The target is the head-tail adaptor protein from Nostoc linckia, or possibly one domain of it: MGEPFTFQPVNGQAGSKYGIFRDAYTGVDTDGVSIATVEPTIGVRLSDFSQAPRRMDICIIRGVTYRVLRSEPDGDGGSMLYLEKTGVS

The starting binder was an antibody Fv, with a heavy and a light variable domain: VH: QVQLVQSGGGLVKPGGSLRLSCAASGFNLNNYYMSWIRQAPGKGLEWVSDIVLLAGLIEYADFVKGRLTISRDNVKNSMYLHMNSLRVEDTAVYYCARGFNEEEVWGQGTLVTVSA VL: EIVMTQSPGTLSLSPGETATLSCRASQMDPYSDVAWYQQRRGQAPRLLIYGDSERATDTPDRFRGSGSGTDFILTISRLEPEDFAVYYCQYHSIKSATFGQGTKLEIK

Structure prediction before any mutation:
């Protein structure tokens, strides 16, 4: 079912939501050179939102603040939200 | 009735400081994306800051970086724009605004005049 | 920093005509969107369009936002007297919320 997080849309009121969070990581080759970066993501059910999450909406997950970069629907009522960790503000 | 009521403007000399107030009624400002926008007399709109108080997230325009800070008073349901090292070019009407939620909410604007 | 350039600076038209207002971003940010605001003389700005093309609740359907990449258009069909105002685009990106300098739509 996922873990709870706070969702603050740019347009609309903040609320509690549930999602499956996957933290960021960077892949490296044998020389230590970055070959891929995996953005942090949170998978959600779109029916839990009055409006689909979109660019610039805020997620607070495990006390850490993220900004939504984009939403990619999966075609089965879910969506993957791609995130960017914000500053310490 | 949902509104933002502003206060705290006025005349100040260059190098001076001023605190602008933005008080919300009919909603909790901690639950919304908030902004400060300014407009110099006879000029266009200029973004100043975006604020998500719930997240402690504040973004500032480059031209004000280091001179402005945001604070809040949860009991008064208010946020404050602390302006320091003011310059003549900071002369403007300053608006606070809430992110759209079925209706747009702007404060009435507060004039800040920076003049010797 | 992203710079938004609006054109034309002033557009003179008559009621009933169609206005086309342009807004250009100095660089592309695939995670950005554009909003359009109307400001009538002596009033606070009013949101018309957000998310490139979504009308705010009270925005008449004669207002249409379009565009992509760095080029964005606001089209106002069948101009009404109350539409003669200044229009601002805003390019909202991760670390920036820059306004264009405005287009004044005035009655011919």

The site lay across several of the target's strands and their neighbouring loops. The heavy chain met target residues Gln8 to Ala14 and a patch around Ile58, Ile60 and Thr65. The light chain faced Arg54, Arg55, Met56 and Leu69, and both chains reached the target's Arg67. Residues are numbered sequentially along each chain, without an antibody numbering scheme. Nothing here was measured: every structure and every effect on binding is a prediction.

The first trial changed heavy Phe100 to Asp, in CDR-H3, and predicted affinity increased. The phenylalanine had rested against target Asn11, with backbone hydrogen bonds to Asn11 and Gly12. The aspartate only grazed that loop, while neighbouring heavy Gly99 took up a backbone bond to Gly12. A small polar residue may suit this polar turn better than a bulky ring, though the contacts alone do not account for the gain. This design became the current lead.

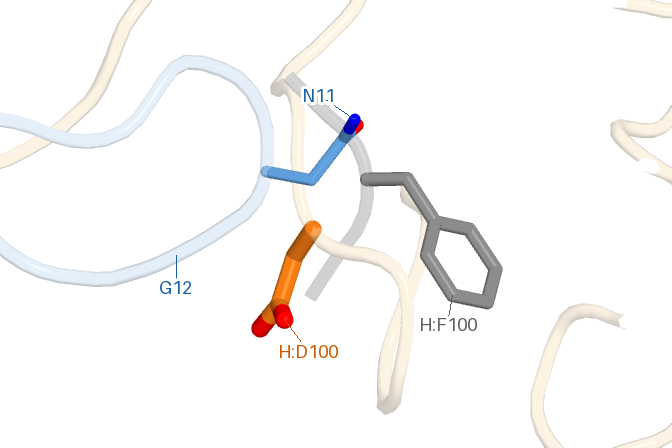
Heavy Phe100 to Asp beside target Asn11 and Gly12, with the old side chain gray, the new one orange and target residues blue. The close-ups each come from a single predicted structure, whose polar contacts are dashed; a bond that most other predictions lack is treated as absent in the text.

Trial 2 paired heavy Val52 to Thr with heavy Asn101 to Gln. The variant was much less likely to bind, by the model, and could not be placed reliably on the target. Val52, in CDR-H2, had packed against target Gln8, while Asn101 sat loosely by target Asn11 and Gln51. Either the hydroxyl added at 52 or the extra length at 101 could have been responsible.

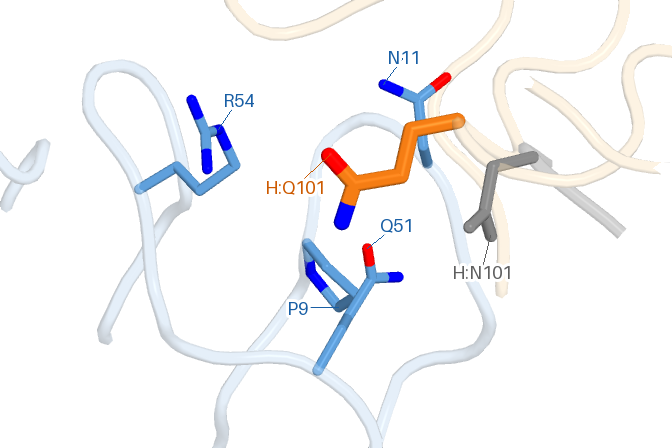
Heavy Asn101 to Gln, overlaid on the earlier pose, with target Pro9, Asn11, Gln51 and Arg54.

In trial 3, heavy Asn101 to Thr and light Ser93 to Thr were together predicted to be harmless. Thr101 engaged the target more closely than the asparagine had, packing on Asn11 and hydrogen bonding to Gln51. Light position 93 only brushed target Met56 with either side chain. Light Tyr50 gained contact with target Arg54, but heavy Leu57 lost target Ile58. With no net benefit, the pair was not kept.

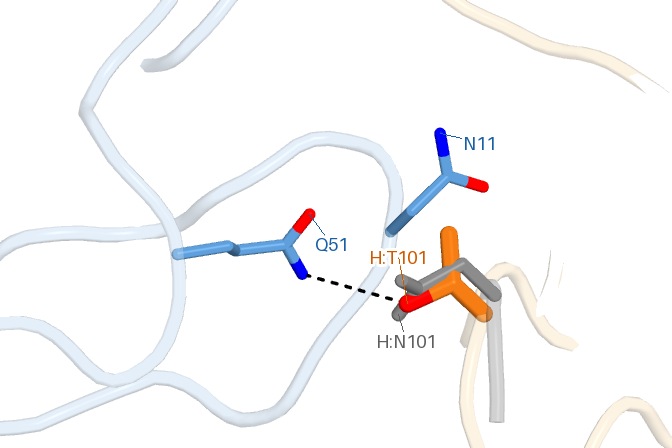
Heavy Asn101 to Thr with target Asn11 and Gln51.

Trial 4 combined light Asp33 to Leu with light Ile94 to Phe, and predicted affinity stayed about level. In CDR-L1, the leucine gave up a salt bridge to target Arg54 and lay against Arg55 and Met56. In CDR-L3, the phenylalanine kept the isoleucine's contacts with target Arg67 and Leu69 and added Met56. The extra packing may have offset the lost charge pair. The current lead stood.

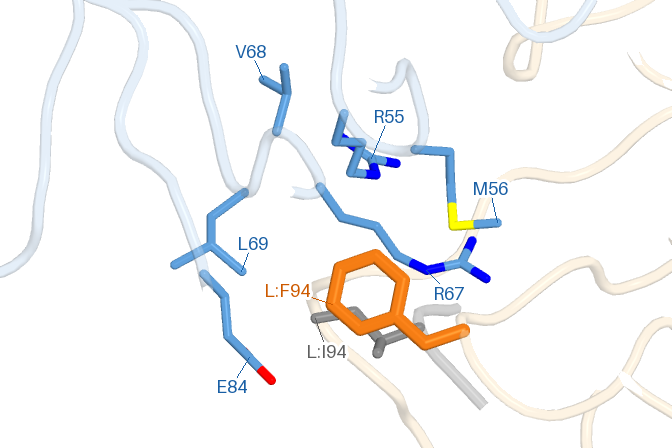
Light Ile94 to Phe among target Arg55, Met56, Arg67, Val68, Leu69 and Glu84.

Heavy Leu54 to Pro, in trial 5, was predicted to be severely damaging, and the model found no convincing complex. The leucine had made a hydrophobic contact from CDR-H2 to target Ile60. Proline has less reach, lacks a backbone NH and restricts the backbone's angles, so it probably disturbed the loop as well as that contact.

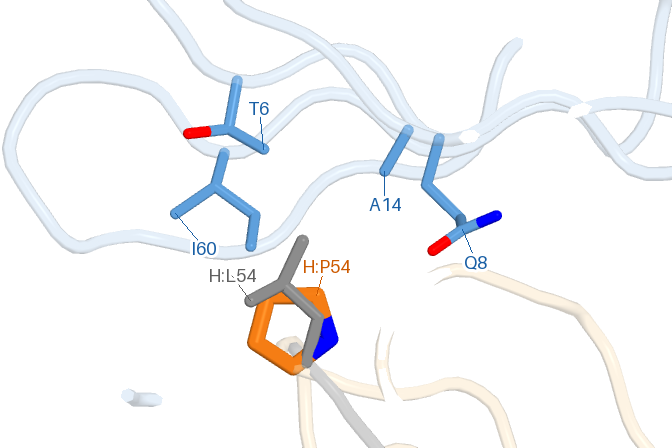
Heavy Leu54 to Pro with target Thr6, Gln8, Ala14 and Ile60.

Trial 6 made three substitutions: heavy Tyr33 to Asn, heavy Glu59 to Arg and light Gly51 to Asn. The result was expected to be a far weaker binder, with no dependable pose. Tyr33, in CDR-H1, had covered target Val10, which a short amide would do poorly. Heavy Glu59 and light Gly51 had been in only slight contact with target Arg67 and Arg54, respectively, though an arginine at 59 would put like charges close together. The trial could not separate these possible causes.

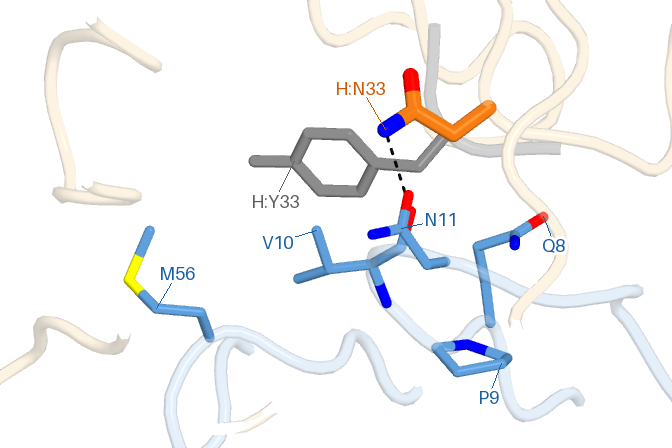
Heavy Tyr33 to Asn near target Gln8, Pro9, Val10, Asn11 and Met56.

Light His92 to Arg and light Ile94 to Leu came together in trial 7 and were predicted to be tolerated. The histidine had touched target Met56, and the longer arginine reached Val10 as well. Leu94 stayed on target Arg67 but traded Leu69 for Met56. The packing was rearranged without an evident advantage, and neither substitution was adopted.

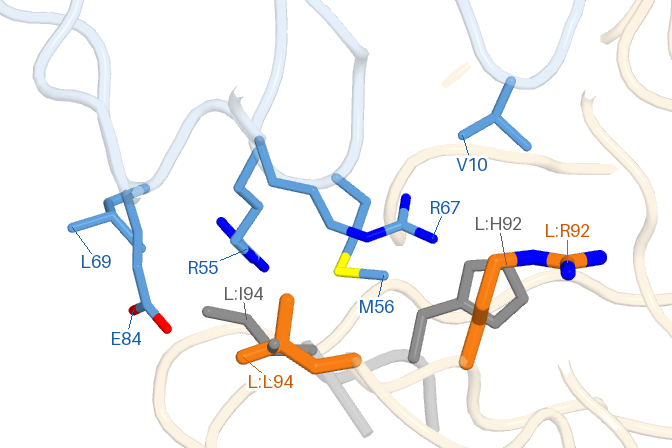
Light Ile94 to Leu and His92 to Arg, with target Val10, Arg55, Met56, Arg67, Leu69 and Glu84.

Trial 8 changed heavy Ala55 to Asn, and predicted affinity decreased sharply. The alanine had sat against target Ile60 and Thr65. Asparagine formed a hydrogen bond to Thr65 but lost Ile60, and heavy Val52 came away from target Gln8, although heavy Tyr33 picked up target Ile58. This spot seems to suit a small nonpolar group, and a new hydrogen bond did not make up for replacing it.

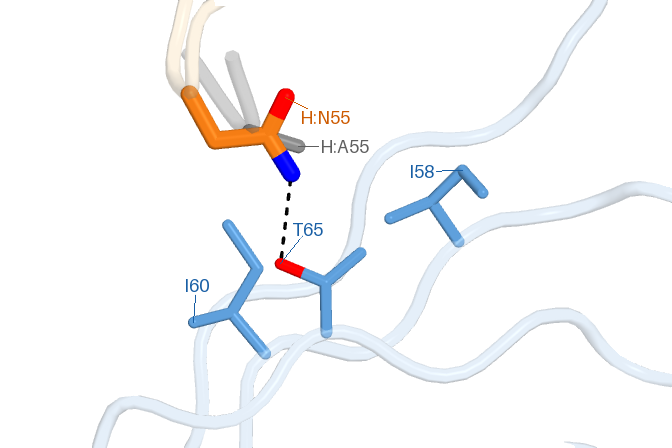
Heavy Ala55 to Asn with target Ile58, Ile60 and Thr65.

With heavy Tyr32 to Gly and heavy Tyr33 to Glu, the trial 9 variant was far less likely to bind, by the model, which gave it no trustworthy placement. The rings had packed on the target's loop, Tyr32 on Gly12 and Gln13, and Tyr33 on Val10. Glycine removed a side chain and probably loosened CDR-H1, while glutamate would bring a charge to a hydrophobic contact. Both trials that replaced Tyr33 had now gone badly, though neither changed it alone.

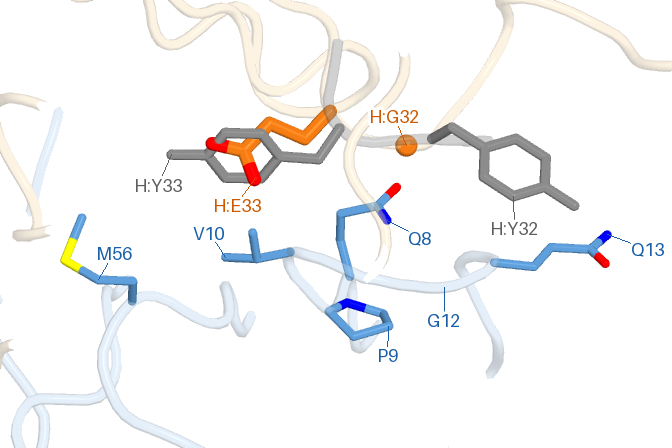
Heavy Tyr32 to Gly and Tyr33 to Glu, overlaid on the earlier pose, with target Gln8, Pro9, Val10, Gly12, Gln13 and Met56.

In trial 10, heavy Asn31 to Ser left predicted affinity essentially unchanged. Serine lost the hydrogen bond to target Gln8 but kept the backbone-to-backbone bond with Ala14, which does not call for a particular side chain. That may be why the swap mattered so little. The current lead kept its asparagine.

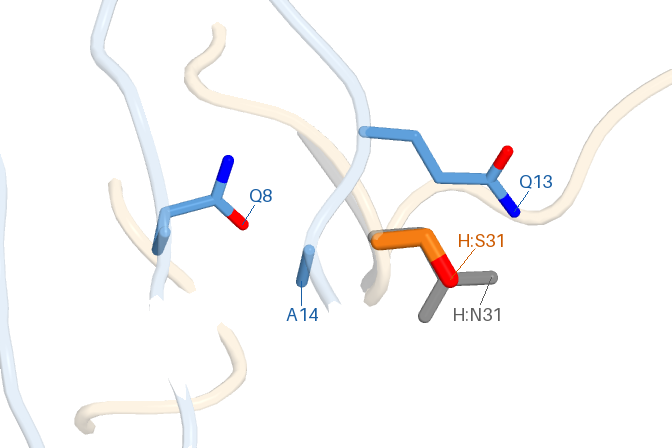
Heavy Asn31 to Ser with target Gln8, Gln13 and Ala14.

Trial 11 tested light Ile94 to Phe by itself, and it was predicted to be advantageous. Where isoleucine had touched target Arg67 and Leu69, the ring settled on Arg67, plausibly because an aromatic face suits arginine's flat, charged end. Light Asp33 gained packing and a salt bridge with target Arg55, and heavy Asn101 bonded to target Gln51, while heavy Leu57 lost target Ile58. Set beside trial 4, this suggested that light Asp33 to Leu had cancelled the phenylalanine's benefit. The variant became the current lead.

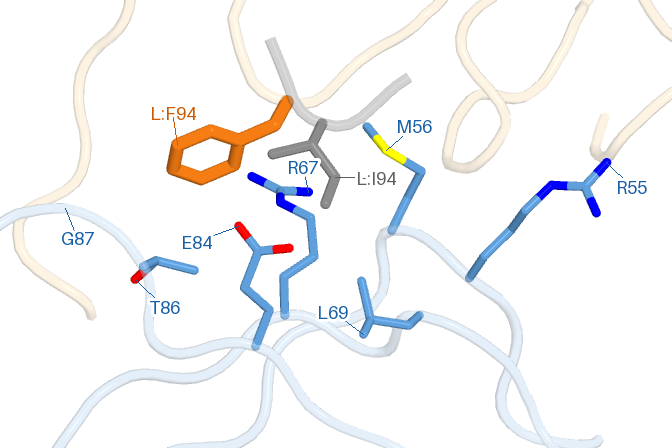
Light Ile94 to Phe with target Arg55, Met56, Arg67, Leu69, Glu84, Thr86 and Gly87.

Trial 12 brought together heavy Leu57 to His, heavy Gly99 to Ser and light Tyr31 to Gly, a set predicted to be very harmful. Each position lost its hold on the target: heavy 57 its packing on Thr86, heavy 99 its backbone bond to Gly12, and light 31 its packing on Leu69. Heavy Asn31 and Tyr32 also lost hydrogen bonds to target Gln8. With losses so widespread, no single substitution could be blamed.

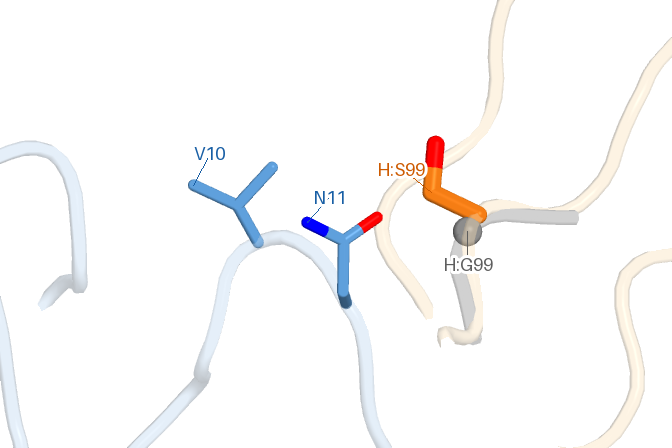
Heavy Gly99 to Ser with target Val10 and Asn11.

Light Gly51 to Tyr and light Phe94 to Gln, in trial 13, gave what was expected to be a weaker binder. In CDR-L2, the tyrosine packed on target Arg54 in place of the glycine's backbone hydrogen bond. Gln94 left target Arg67 and made only glancing contacts nearby. Losing the ring would fit the lesson of trial 11, but the tyrosine may also have contributed.

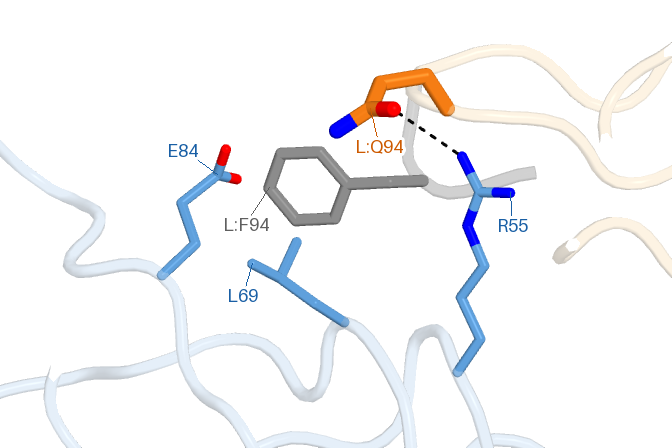
Light Phe94 to Gln, with the old binder overlaid on the new pose, near target Arg55, Leu69 and Glu84.

In trial 14, heavy Asn31 to Asp and heavy Asn101 to Ser were jointly predicted to be helpful. Asp31 kept the bonds to target Gln8 and Ala14, and added packing and a hydrogen bond with Gln13, whose amide can donate to a carboxylate. Ser101 kept the bond to target Gln51 and also bonded to the backbone of Asn11, perhaps because its small size allowed a close approach. Either or both could explain the gain, and both entered the current lead.

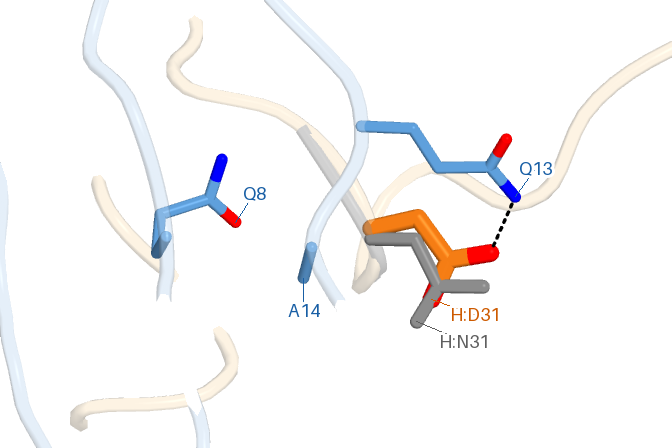
Heavy Asn31 to Asp with target Gln8, Gln13 and Ala14.

Trial 15 tried light His92 to Arg alone, with no appreciable change in predicted affinity. Both side chains packed on target Met56, and elsewhere heavy Leu54 lost touch with target Thr6. Arginine apparently did the same job as histidine, and it was not retained.

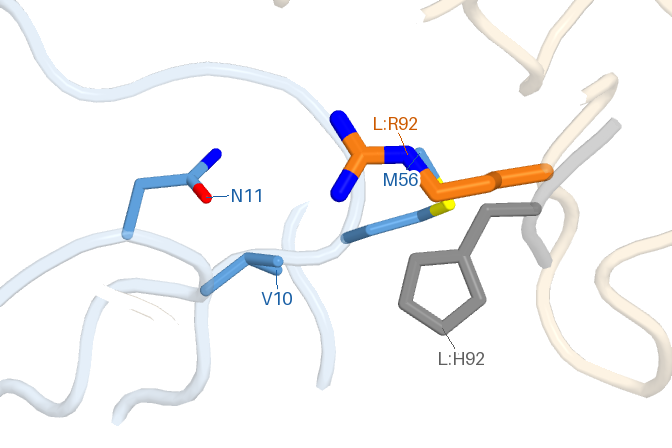
Light His92 to Arg with target Val10, Asn11 and Met56.

Heavy Gly56 to Asp, in trial 16, was predicted to be tolerated. Although its CDR-H2 neighbours lay at the interface, neither residue at 56 made a lasting contact with the target. The added charge seemed to have nothing to attract or repel, and the current lead stayed in place.

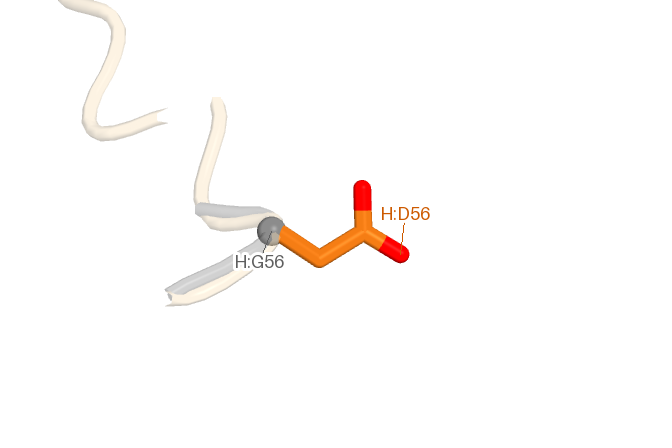
Heavy Gly56 to Asp, with no target residue near enough to be drawn.

Trial 17 combined heavy Tyr32 to Val, heavy Gly99 to Asn and light His92 to Arg, and predicted affinity increased. Val32 gave up the tyrosine's packing on target Gly12 and Gln13 and made a backbone hydrogen bond to Gln8. Asn99 preserved the backbone bond to target Gly12, and Arg92 spanned target Val10 and Met56.

Around them, heavy Tyr33 gained packing on target Gln8 and a hydrogen bond to Arg67, and heavy Leu57 regained target Ile58, while heavy Asp31 lost its contacts with target Gln8 and Gln13. The gain may have come from this reseating of the heavy chain. Since Arg92 alone had been neutral, the heavy substitutions probably played a part, but neither was isolated. All three were carried into the current lead.

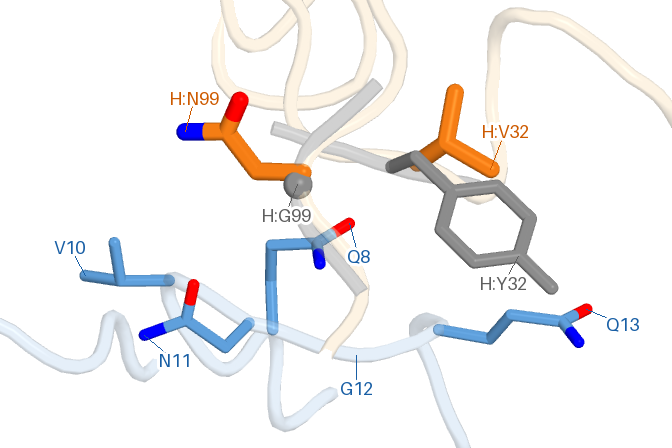
Heavy Tyr32 to Val and Gly99 to Asn, with target Gln8, Val10, Asn11, Gly12 and Gln13.

In trial 18, heavy Val32 to Thr and heavy Leu54 to Ile were predicted to be harmless. Thr32 lost the backbone bond to target Gln8 and barely reached the surface. Ile54 moved from target Ile60 to Thr6 and Ala14, so unlike proline it appeared to be a workable hydrophobic replacement. The pair offered no improvement and was left out.

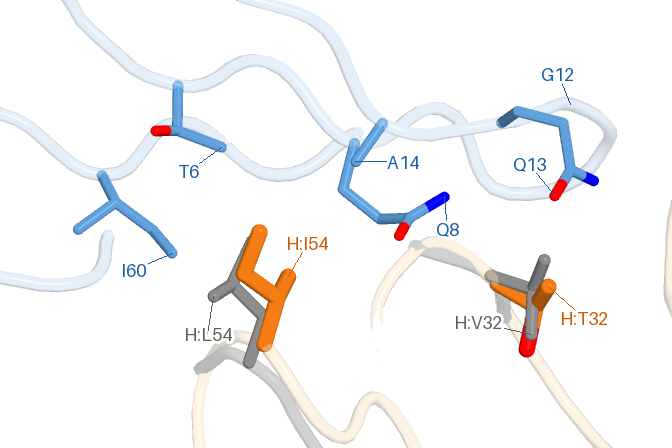
Heavy Leu54 to Ile and Val32 to Thr, with target Thr6, Gln8, Gly12, Gln13, Ala14 and Ile60.

The best design overall came from trial 17. It carried heavy Asp31, Val32, Asn99, Asp100 and Ser101, with light Arg92 and Phe94. It was expected to be a much stronger binder than the start, and its interface was modelled with confidence.

Its sequence was: VH: QVQLVQSGGGLVKPGGSLRLSCAASGFNLNDVYMSWIRQAPGKGLEWVSDIVLLAGLIEYADFVKGRLTISRDNVKNSMYLHMNSLRVEDTAVYYCARNDSEEEVWGQGTLVTVSA VL: EIVMTQSPGTLSLSPGETATLSCRASQMDPYSDVAWYQQRRGQAPRLLIYGDSERATDTPDRFRGSGSGTDFILTISRLEPEDFAVYYCQYRSFKSATFGQGTKLEIK

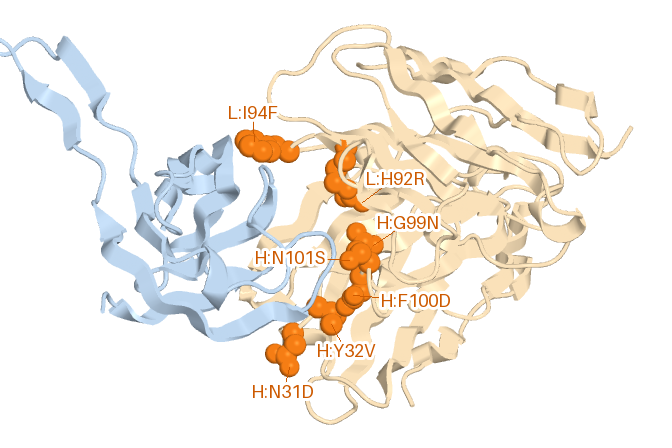
The whole final complex, with the target pale blue, the binder pale orange and the side chains that differ from the start as orange spheres.

Along the target's Gln8 to Ala14 stretch, the predictions favor backbone hydrogen bonds, supplied here by heavy 31, 32, 99 and 101, and short polar side chains at heavy 100 and 101. They favor keeping heavy Tyr33, which covered target Gln8, Val10 and Ile58 and bonded to Arg67. The target's Ile58 and Ile60 patch appears to want nonpolar partners: heavy Val52 and Leu57, leucine or a similar residue at 54, and a small alanine at 55.

On the light chain, the predictions favor an aromatic ring at 94 against target Met56, Arg67 and Leu69, with Tyr31 also on Leu69. They lean toward acidic residues near target Arg54 and Arg55, such as light Asp33 and Asp52, the latter forming a salt bridge to Arg55 in the best design. Light 92 accepted histidine or arginine against target Met56. The clearest things to avoid are proline at heavy 54 and asparagine at heavy 55. On evidence from combined substitutions only, the predictions also discourage replacing heavy Tyr33, light Tyr31 or light Phe94 with small or polar residues.